# Shaping a minibinder against a Pasteurellaceae transcriptional regulator

The site on this Pasteurellaceae transcriptional regulator posed a problem of mixed chemistry. Its largely helical surface places aliphatic side chains beside charged and polar ones, so a binder must bury hydrocarbon without stranding groups that need water or a partner.

Target sequence: MNIEIFEENAPEILLDLAEQVRAELVKNHNMDEQQARKIGVDVALKIANNWAGELIYIPQSVALMSSERNLAIWREFDGKNHRELARKYGVSMQWVYKVIKRVQRQEVEKRQLDIFGE

Starting minibinder, 92 residues: SDEAIAEVEGLIRQAQDALNEGIRLFNEGVAQIGIDPDLNRYLLREAYRNFAKAIATAVVAYQKAQSEDQERRANRIYVISLEYVIRVIKLL

The two are predicted to dock like this:
């Protein structure tokens, strides 16, 4: 999603949510302003997407974006280097297996605008 | 490291506290429906602010998580807080 298109077109209540999340991240968590802005918009978009789908229940498949560490693990994975990634990023091998599986699922769902579930 | 784990536990606790406070304010706001419309809106807006805080804090906890357990707990707070934001929006 283009952040500027969202900011120009979204309902005021969602713009307010995006801004409150951004402000909290910057003020109380010392997050970079551009990163915080993107996260605020992504949060608001999760609500907008679920609102269209009759929105009292939010499926776990709408879960948080993967952290930068987990995305780096996914990007650096070559099919065999689980142990090296675990060592490099200070996590268990079990964690690396789970991350690879979950980030791949999230990327497929993102590209398909997944409506099939988890 | 033990320090990183403890930092994330602190963030999860902060997110949970914000979610709990948001729920308390939400329930108080709902109790004012049909009674005091100004207090109803005020309490729902304060609940909304607390849910936004819970969301932001849960995102940070999720990004810094050192285990599947920490990640899952942060995500749960995030999802519940989103559900409450939707409920607040529908009542405003």
């Amino acid at each position: 999603m283009n952040i500027e298109i969202f900011e120009e077109n979204a309902p005021e209540i969602l713009l307010d949510l995006a801004e409150q999340v951004r402000a909290e991240l910057v003020k109380n968590h010392n997050m970079d302003e551009q990163q915080a802005r993107k996260i605020g918009v992504d949060v608001a978009l999760k609500i907008a997407n679920n609102w269209a789908g009759e929105l009292i229940y939010i499926p776990q498949s709408v879960a948080l974006m993967s952290s930068e560490r987990n995305l780096a693990i996914w990007r650096e994975f070559d099919g065999k280097n689980h142990r090296e990634l675990a060592r490099k990023y200070g996590v268990s091998m079990q964690w690396v297996y789970k991350v690879i599986k979950r980030v791949q699922r999230q990327e497929v769902e993102k590209r398909q605008l997944d409506i099939f579930g988890e | 490291s033990d320090e990183a784990i403890a930092e994330v536990e602190g963030l999860i606790r902060q997110a949970q506290d914000a979610l709990n406070e948001g729920i308390r304010l939400f329930n108080e706001g709902v109790a004012q429906i049909g009674i005091d419309p100004d207090l109803n809106r005020y309490l729902l807006r304060e609940a909304y602010r607390n849910f936004a805080k819970a969301i932001a804090t849960a995102v940070v906890a999720y990004q810094k998580a050192q285990s599947e357990d920490q990640e899952r707990r942060a995500n749960r707070i995030y999802v519940i807080s989103l559900e409450y934001v939707i409920r607040v929006i529908k009542l405003l």

The binder initially engaged the target through its second and third helices. All structures and binding outcomes here were predicted, with no experimental measurements behind them. Each round altered the working design, the best so far, and was judged against it. Residues belong to the binder unless assigned to the target.

## Round 1

For Lys53 to Ile, Gln63 to Ile and Glu83 to Arg, the predicted outcome was a loss of affinity. Lys53 had rested against target Glu24, while the other two only grazed the target. Removing a complementary charge may have mattered, but no reliable pose emerged to show it.

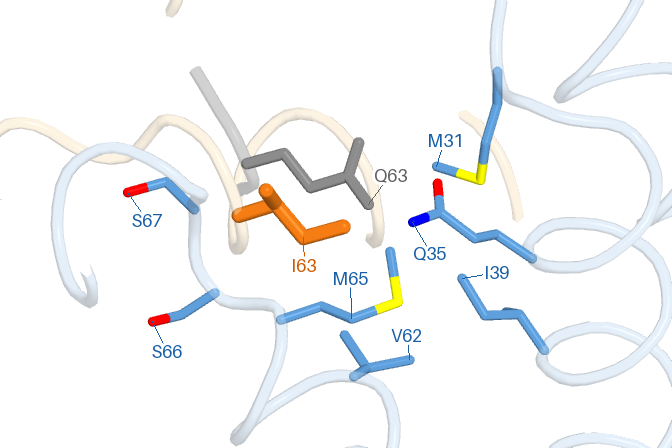
Gln63 (gray) to Ile (orange), with target residues including Met31, Gln35 and Ile39 in blue. These views use one predicted model apiece and draw its polar contacts as dashes; only those that persist from model to model count as bonds in the text.

## Round 2

With Gln14 to Asp, Glu68 to Asp and Leu92 to Phe, the modelled interaction was undermined. Glu68 had contacted target Trp95 and formed a salt bridge with target Lys98; the others had made marginal contacts. None of the replacements held a steady contact, leaving the blame unassigned.

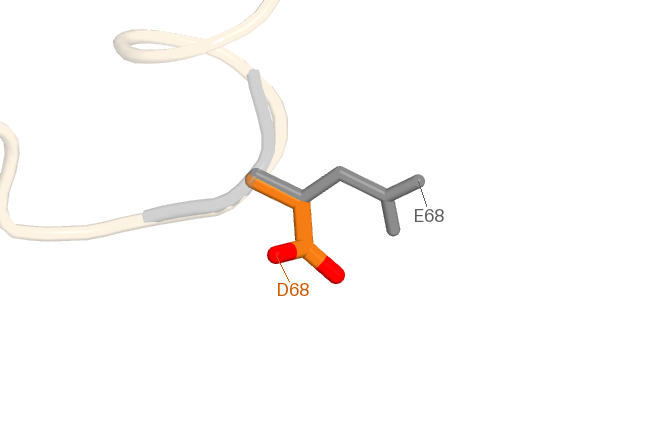
Glu68 to Asp, the old binder overlaid on the new pose, with no target residue close enough to draw.

## Round 3

Changing Ala56 to Val and Tyr62 to Lys greatly reduced predicted binding, and no dependable pose remained. Ala56 in helix 2 had nestled among target Val21, Glu24 and Leu25, where a branched side chain probably lacked room. Tyr62 had touched target Leu64 and hydrogen-bonded to target Arg102, so its replacement could also have contributed.

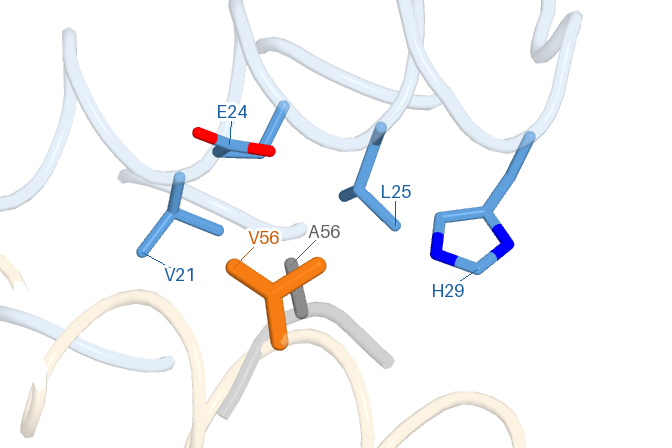
Ala56 to Val among target Val21, Glu24, Leu25 and His29.

## Round 4

Tyr48 to Phe, Gln63 to Met and Asn75 to Phe brought a computed loss in complex formation. Phe48 lay against target Ile13, Asp16, Leu17 and Gln20 but lacked tyrosine's hydrogen bonds to the target backbone. Met63 and Phe75 found hydrophobic partners, while Ala52 left target Gln20. The added packing evidently did not compensate.

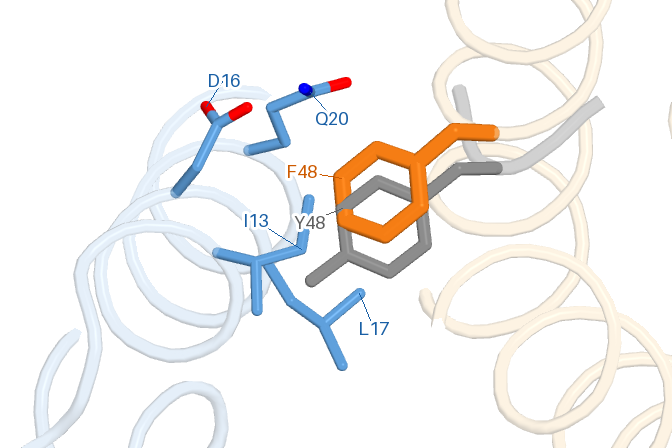
Tyr48 to Phe beside target Ile13, Asp16, Leu17 and Gln20.

## Round 5

Carrying Tyr48 to Leu, Tyr62 to Arg and Lys90 to Arg, the binder was expected to bind more readily. In a shifted pose, Leu48 in helix 2 met target Ile13, and Val85 reached target Leu17. Arg90 in helix 3 exchanged lysine's contact with target Trp51 for one with target Leu55 and a hydrogen bond to the backbone of target Glu54.

Arg62 had no steady partner, and Glu71 lost its salt bridge to target Arg102. Better seating on the aliphatic surface may have outweighed these losses. All three substitutions entered the working design.

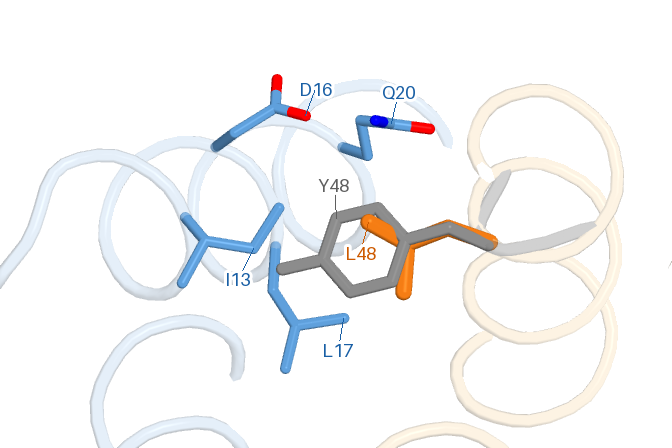
Tyr48 to Leu near target Ile13 and Leu17, the old binder overlaid on the new pose.

## Round 6

Val59 to Ile and Leu82 to Ala together helped predicted binding. Position 59 still met target Ile39, and position 82 target Ile47. The pose moved, however, separating Tyr78 from target Lys46 and loosening Ile86 from target Ile47. More bulk on helix 2 and less on helix 3 perhaps improved the fit, though the contacts alone did not explain the gain. Both substitutions were carried forward.

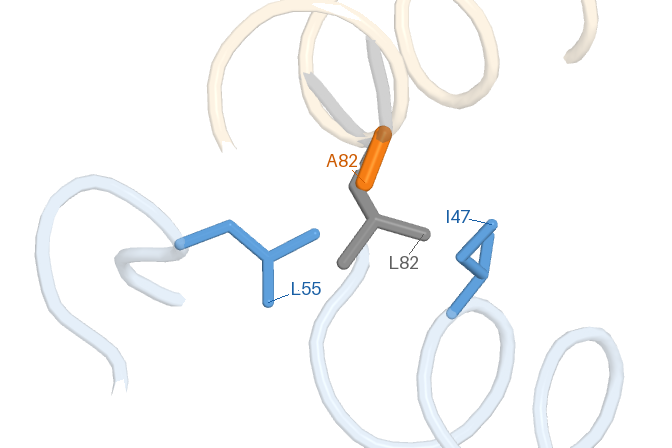
Leu82 to Ala near target Ile47 and Leu55, the old binder overlaid on the new pose.

## Round 7

For Ala52 to Pro, Ser67 to Met and Ile86 to Met, the prediction was lower affinity. Pro52 and Met86 widened their packing and Met67 found no partner, while Arg45 lost the salt bridges it had by then formed with target Glu12 and Asp16. Proline, lacking a backbone hydrogen-bond donor, may have distorted helix 2.

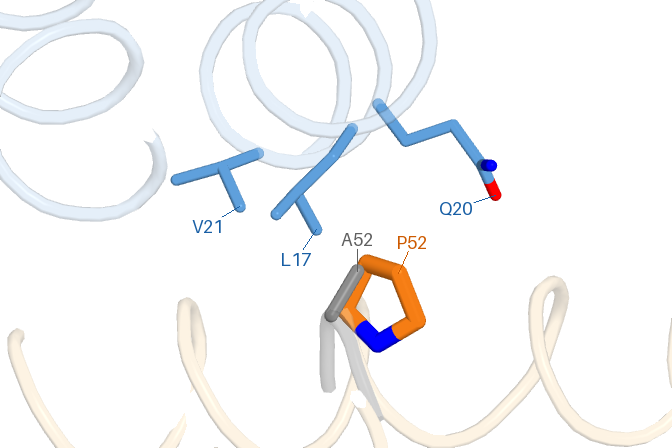
Ala52 to Pro beside target Leu17, Gln20 and Val21.

## Round 8

Arg49 to Lys and Asn50 to Tyr left the modelled interaction essentially undisturbed. Position 49 kept its charge and still skimmed target Gln20, while position 50 remained disengaged. Neither substitution was retained.

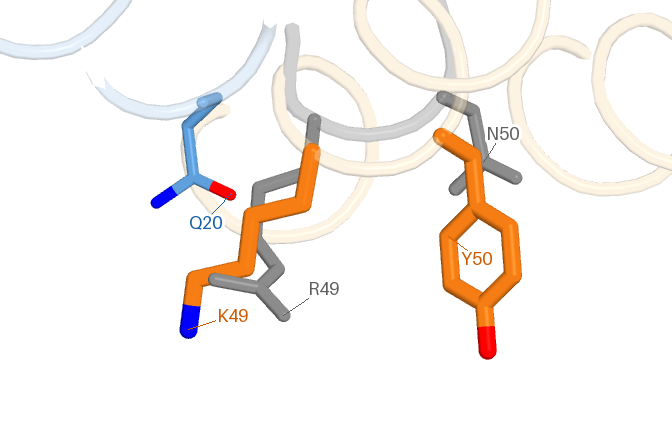
Arg49 to Lys and Asn50 to Tyr, with target Gln20.

## Round 9

Ala65 to Gln, Glu71 to Tyr and Ala82 to Glu did essentially nothing to predicted binding and were not kept. Positions 65 and 71 stayed unengaged. Glu82 preserved contact with target Ile47 and added a salt bridge to target Lys46, whose benefit was perhaps offset by the cost of shedding water.

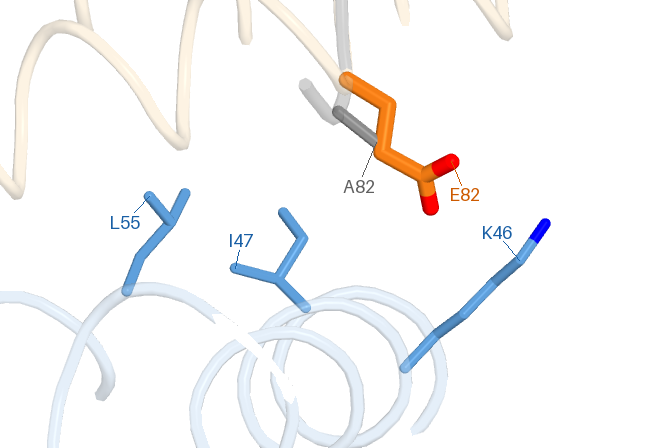
Ala82 to Glu beside target Lys46, Ile47 and Leu55.

## Round 10

Arg45 to Gln and Arg90 to Tyr produced a computed loss in complex formation. Gln45 kept neither arginine's salt bridges nor its contact with target Ile13. Arg90 had by then only brushed target Trp51, whereas Tyr90 met target Ile58. The pose shifted, and Leu48 and Ala56 each lost a hydrophobic contact, possibly because helix 2 was less firmly anchored.

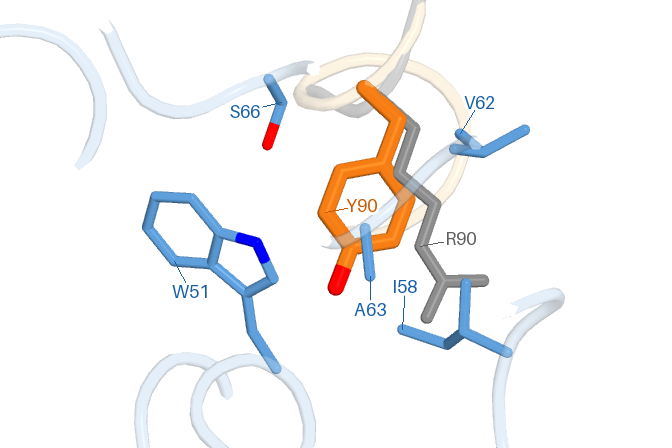
Arg90 to Tyr with target Trp51 and Ile58, the old binder overlaid on the new pose.

## Round 11

With Ile59 to Tyr, Gln63 to Lys and Tyr78 to Leu, the binder was expected to bind less readily. Tyr59 still reached target Ile39, but Lys63 lost glutamine's faint contacts and Leu78 lost tyrosine's hold on target Ile58. Either crowding at 59 or the missing ring at 78 could have caused the accompanying shift in pose.

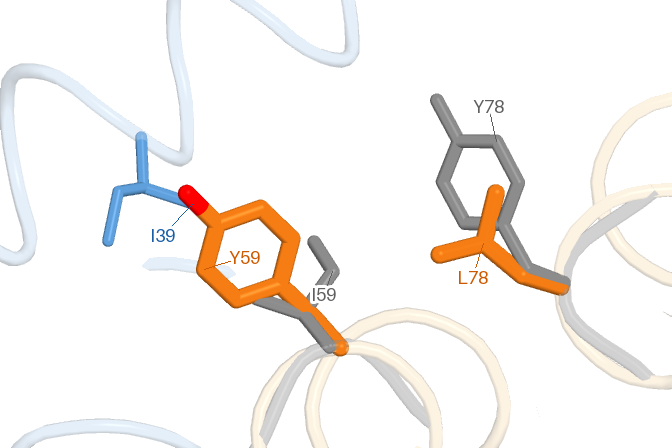
Tyr78 to Leu and Ile59 to Tyr with target Ile39, the old binder overlaid on the new pose.

## Round 12

Gln16 to Arg, Leu48 to Phe and Gln63 to Ile hindered predicted binding. Arg16 stayed unengaged, Phe48 spread across target Ile13, Asp16, Leu17 and Gln20, and Ile63 reached target Val62 and Met65. Arg45 lost its bridge to target Glu12, conceivably disturbed by the ring one helical turn away.

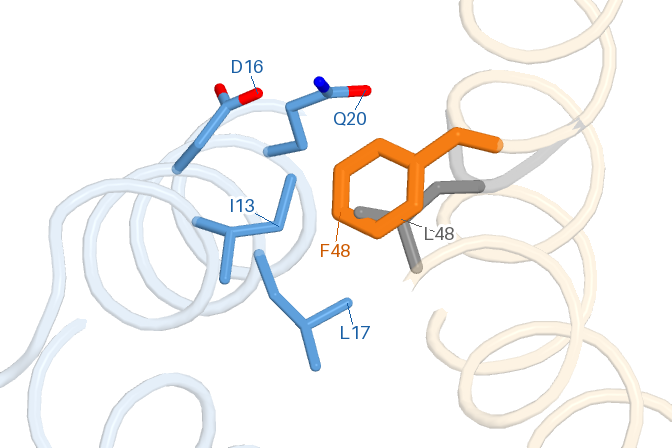
Leu48 to Phe beside target Ile13, Asp16, Leu17 and Gln20.

## Round 13

For Arg45 to Glu, Arg49 to His and Val79 to Trp, predicted affinity fell. His49 settled against target Gln20, but neither Glu45 nor Trp79 held a steady contact. Reversing the charge that had paired with target Glu12 and Asp16 seemed the likeliest cause.

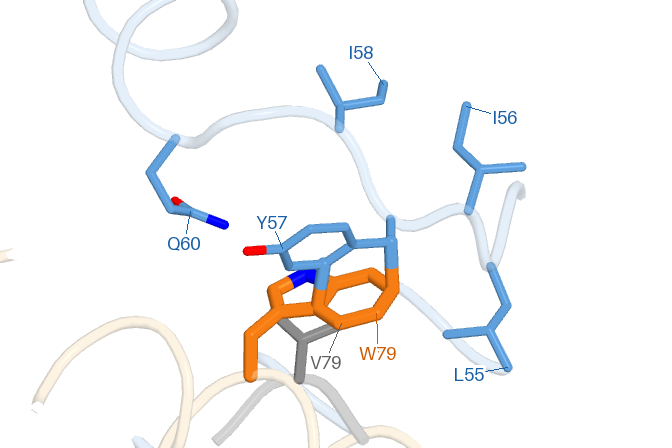
Val79 to Trp, with target residues including Leu55, Ile56 and Ile58.

## Round 14

With Leu11 to Gln, Ala56 to Arg and Glu71 to Asp, the modelled interaction was severely undermined, and the binder could not be placed reliably. Leu11 had merely grazed target His29, and Glu71 had been unengaged. Suspicion therefore fell on fitting a long, charged side chain into alanine's niche.

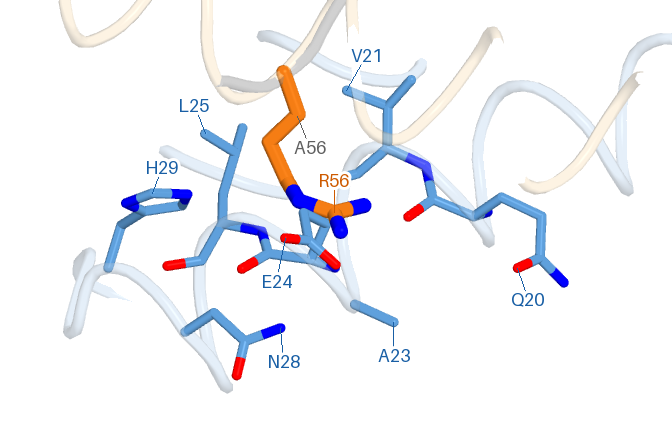
Ala56 to Arg near target Val21, Glu24 and Leu25, the variant overlaid on the earlier design's pose.

## Round 15

Changing Ile55 to Asn and Ala65 to Thr sharply reduced predicted binding. Asn55 scarcely reached target Val43, which isoleucine had covered, and Arg45, Ala52 and Ala82 each lost a contact. New polar links, from Thr65 in the loop to target Arg69 and from Glu71 to target Asn70 and Arg102, apparently could not replace the hydrophobic fit.

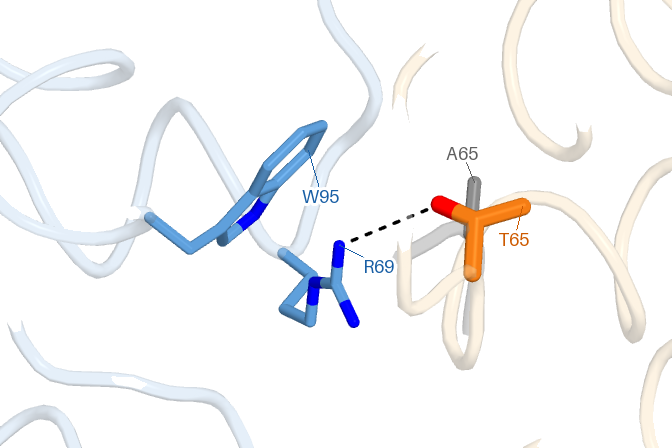
Ala65 to Thr with target Arg69 and Trp95.

## Round 16

Glu68 to Asp and Val79 to Ala made no appreciable difference to computed complex formation and were not retained. Position 79 remained marginal. Asp68 gained a salt bridge to target Lys98, and Glu71 one to target Arg102, suggesting that these pairings added little.

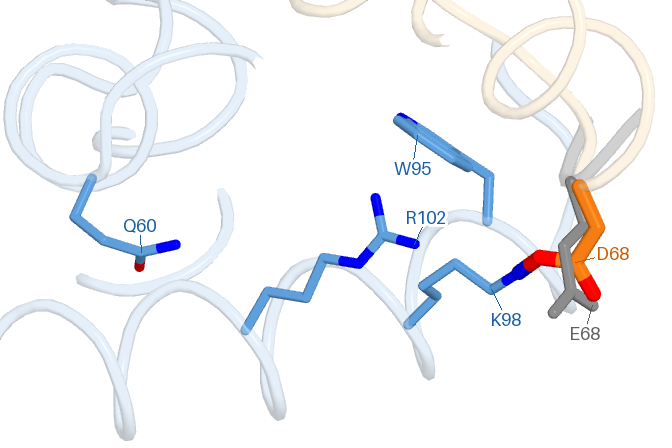
Glu68 to Asp with target Gln60, Trp95, Lys98 and Arg102.

## Round 17

Carrying Arg45 to Lys and Glu71 to Arg, the binder was expected to bind less readily. Position 71 remained unengaged, while Lys45 lost arginine's contacts despite keeping its charge. The broad guanidinium group was probably better suited to spanning target Glu12 and Asp16.

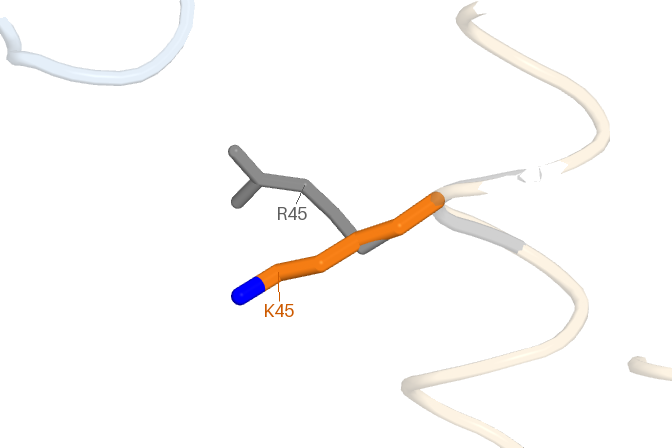
Arg45 to Lys, the old binder overlaid on the new pose, with no target residue close enough to draw.

## Round 18

For Arg45 to Lys, Ala52 to Glu and Ala65 to Gly, the prediction was a large loss of affinity, with no trustworthy pose. Beyond removing Arg45, the changes put a carboxylate where alanine had met target Gln20, near target Asp16, and may have loosened the loop. These effects could not be separated.

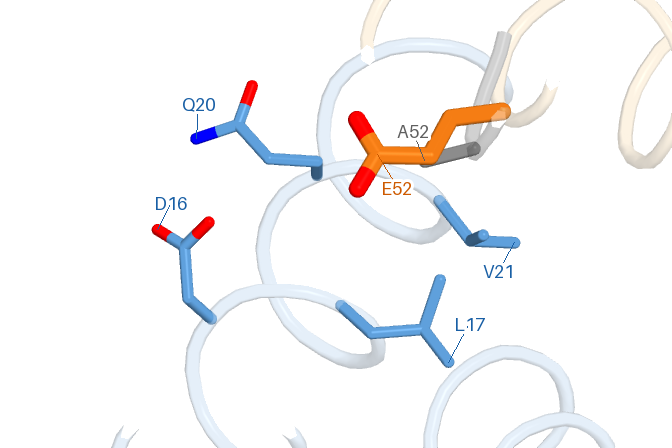
Ala52 to Glu beside target Asp16, Leu17, Gln20 and Val21.

## The final design and the preferences of the site

The best design came from round 6 and combined Leu48, Ile59, Arg62, Ala82 and Arg90. It was predicted to bind far better than the starting binder, with a confidently modelled interface.

Final sequence: SDEAIAEVEGLIRQAQDALNEGIRLFNEGVAQIGIDPDLNRYLLREALRNFAKAIATAIVARQKAQSEDQERRANRIYVISAEYVIRVIRLL

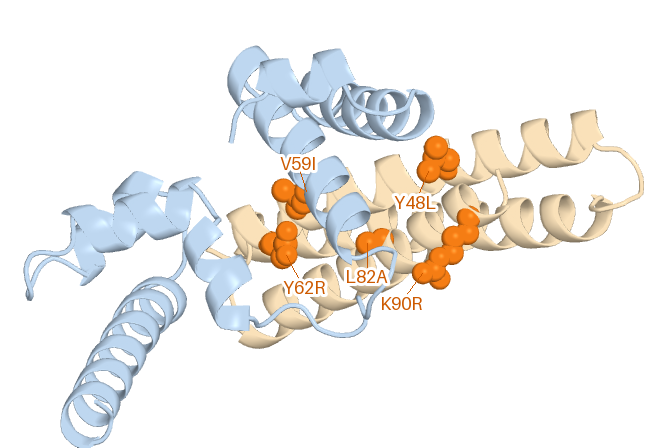
The final complex, with the target pale blue, the binder pale orange and side chains differing from the start as orange spheres.

The predictions favored an interface carried mainly by helix 2, although no substitution was tested alone. They supported arginine at 45 against target Glu12 and Asp16, small residues at 52 and 56, and aliphatic side chains at 48, 55 and 59 against target Ile13, Val43 and Ile39, respectively. On helix 3, Tyr78 covered target Ile58, while Ala82, Val85 and Ile89 met the hydrophobic surface around target Ile47 and Trp51; position 82 also tolerated glutamate.

The predictions disfavored variants that replaced Arg45, even with lysine, enlarged Ala52 or Ala56, made position 55 polar, or placed phenylalanine at 48. Additional salt bridges to target Lys46, Lys98 or Arg102 brought no evident predicted advantage.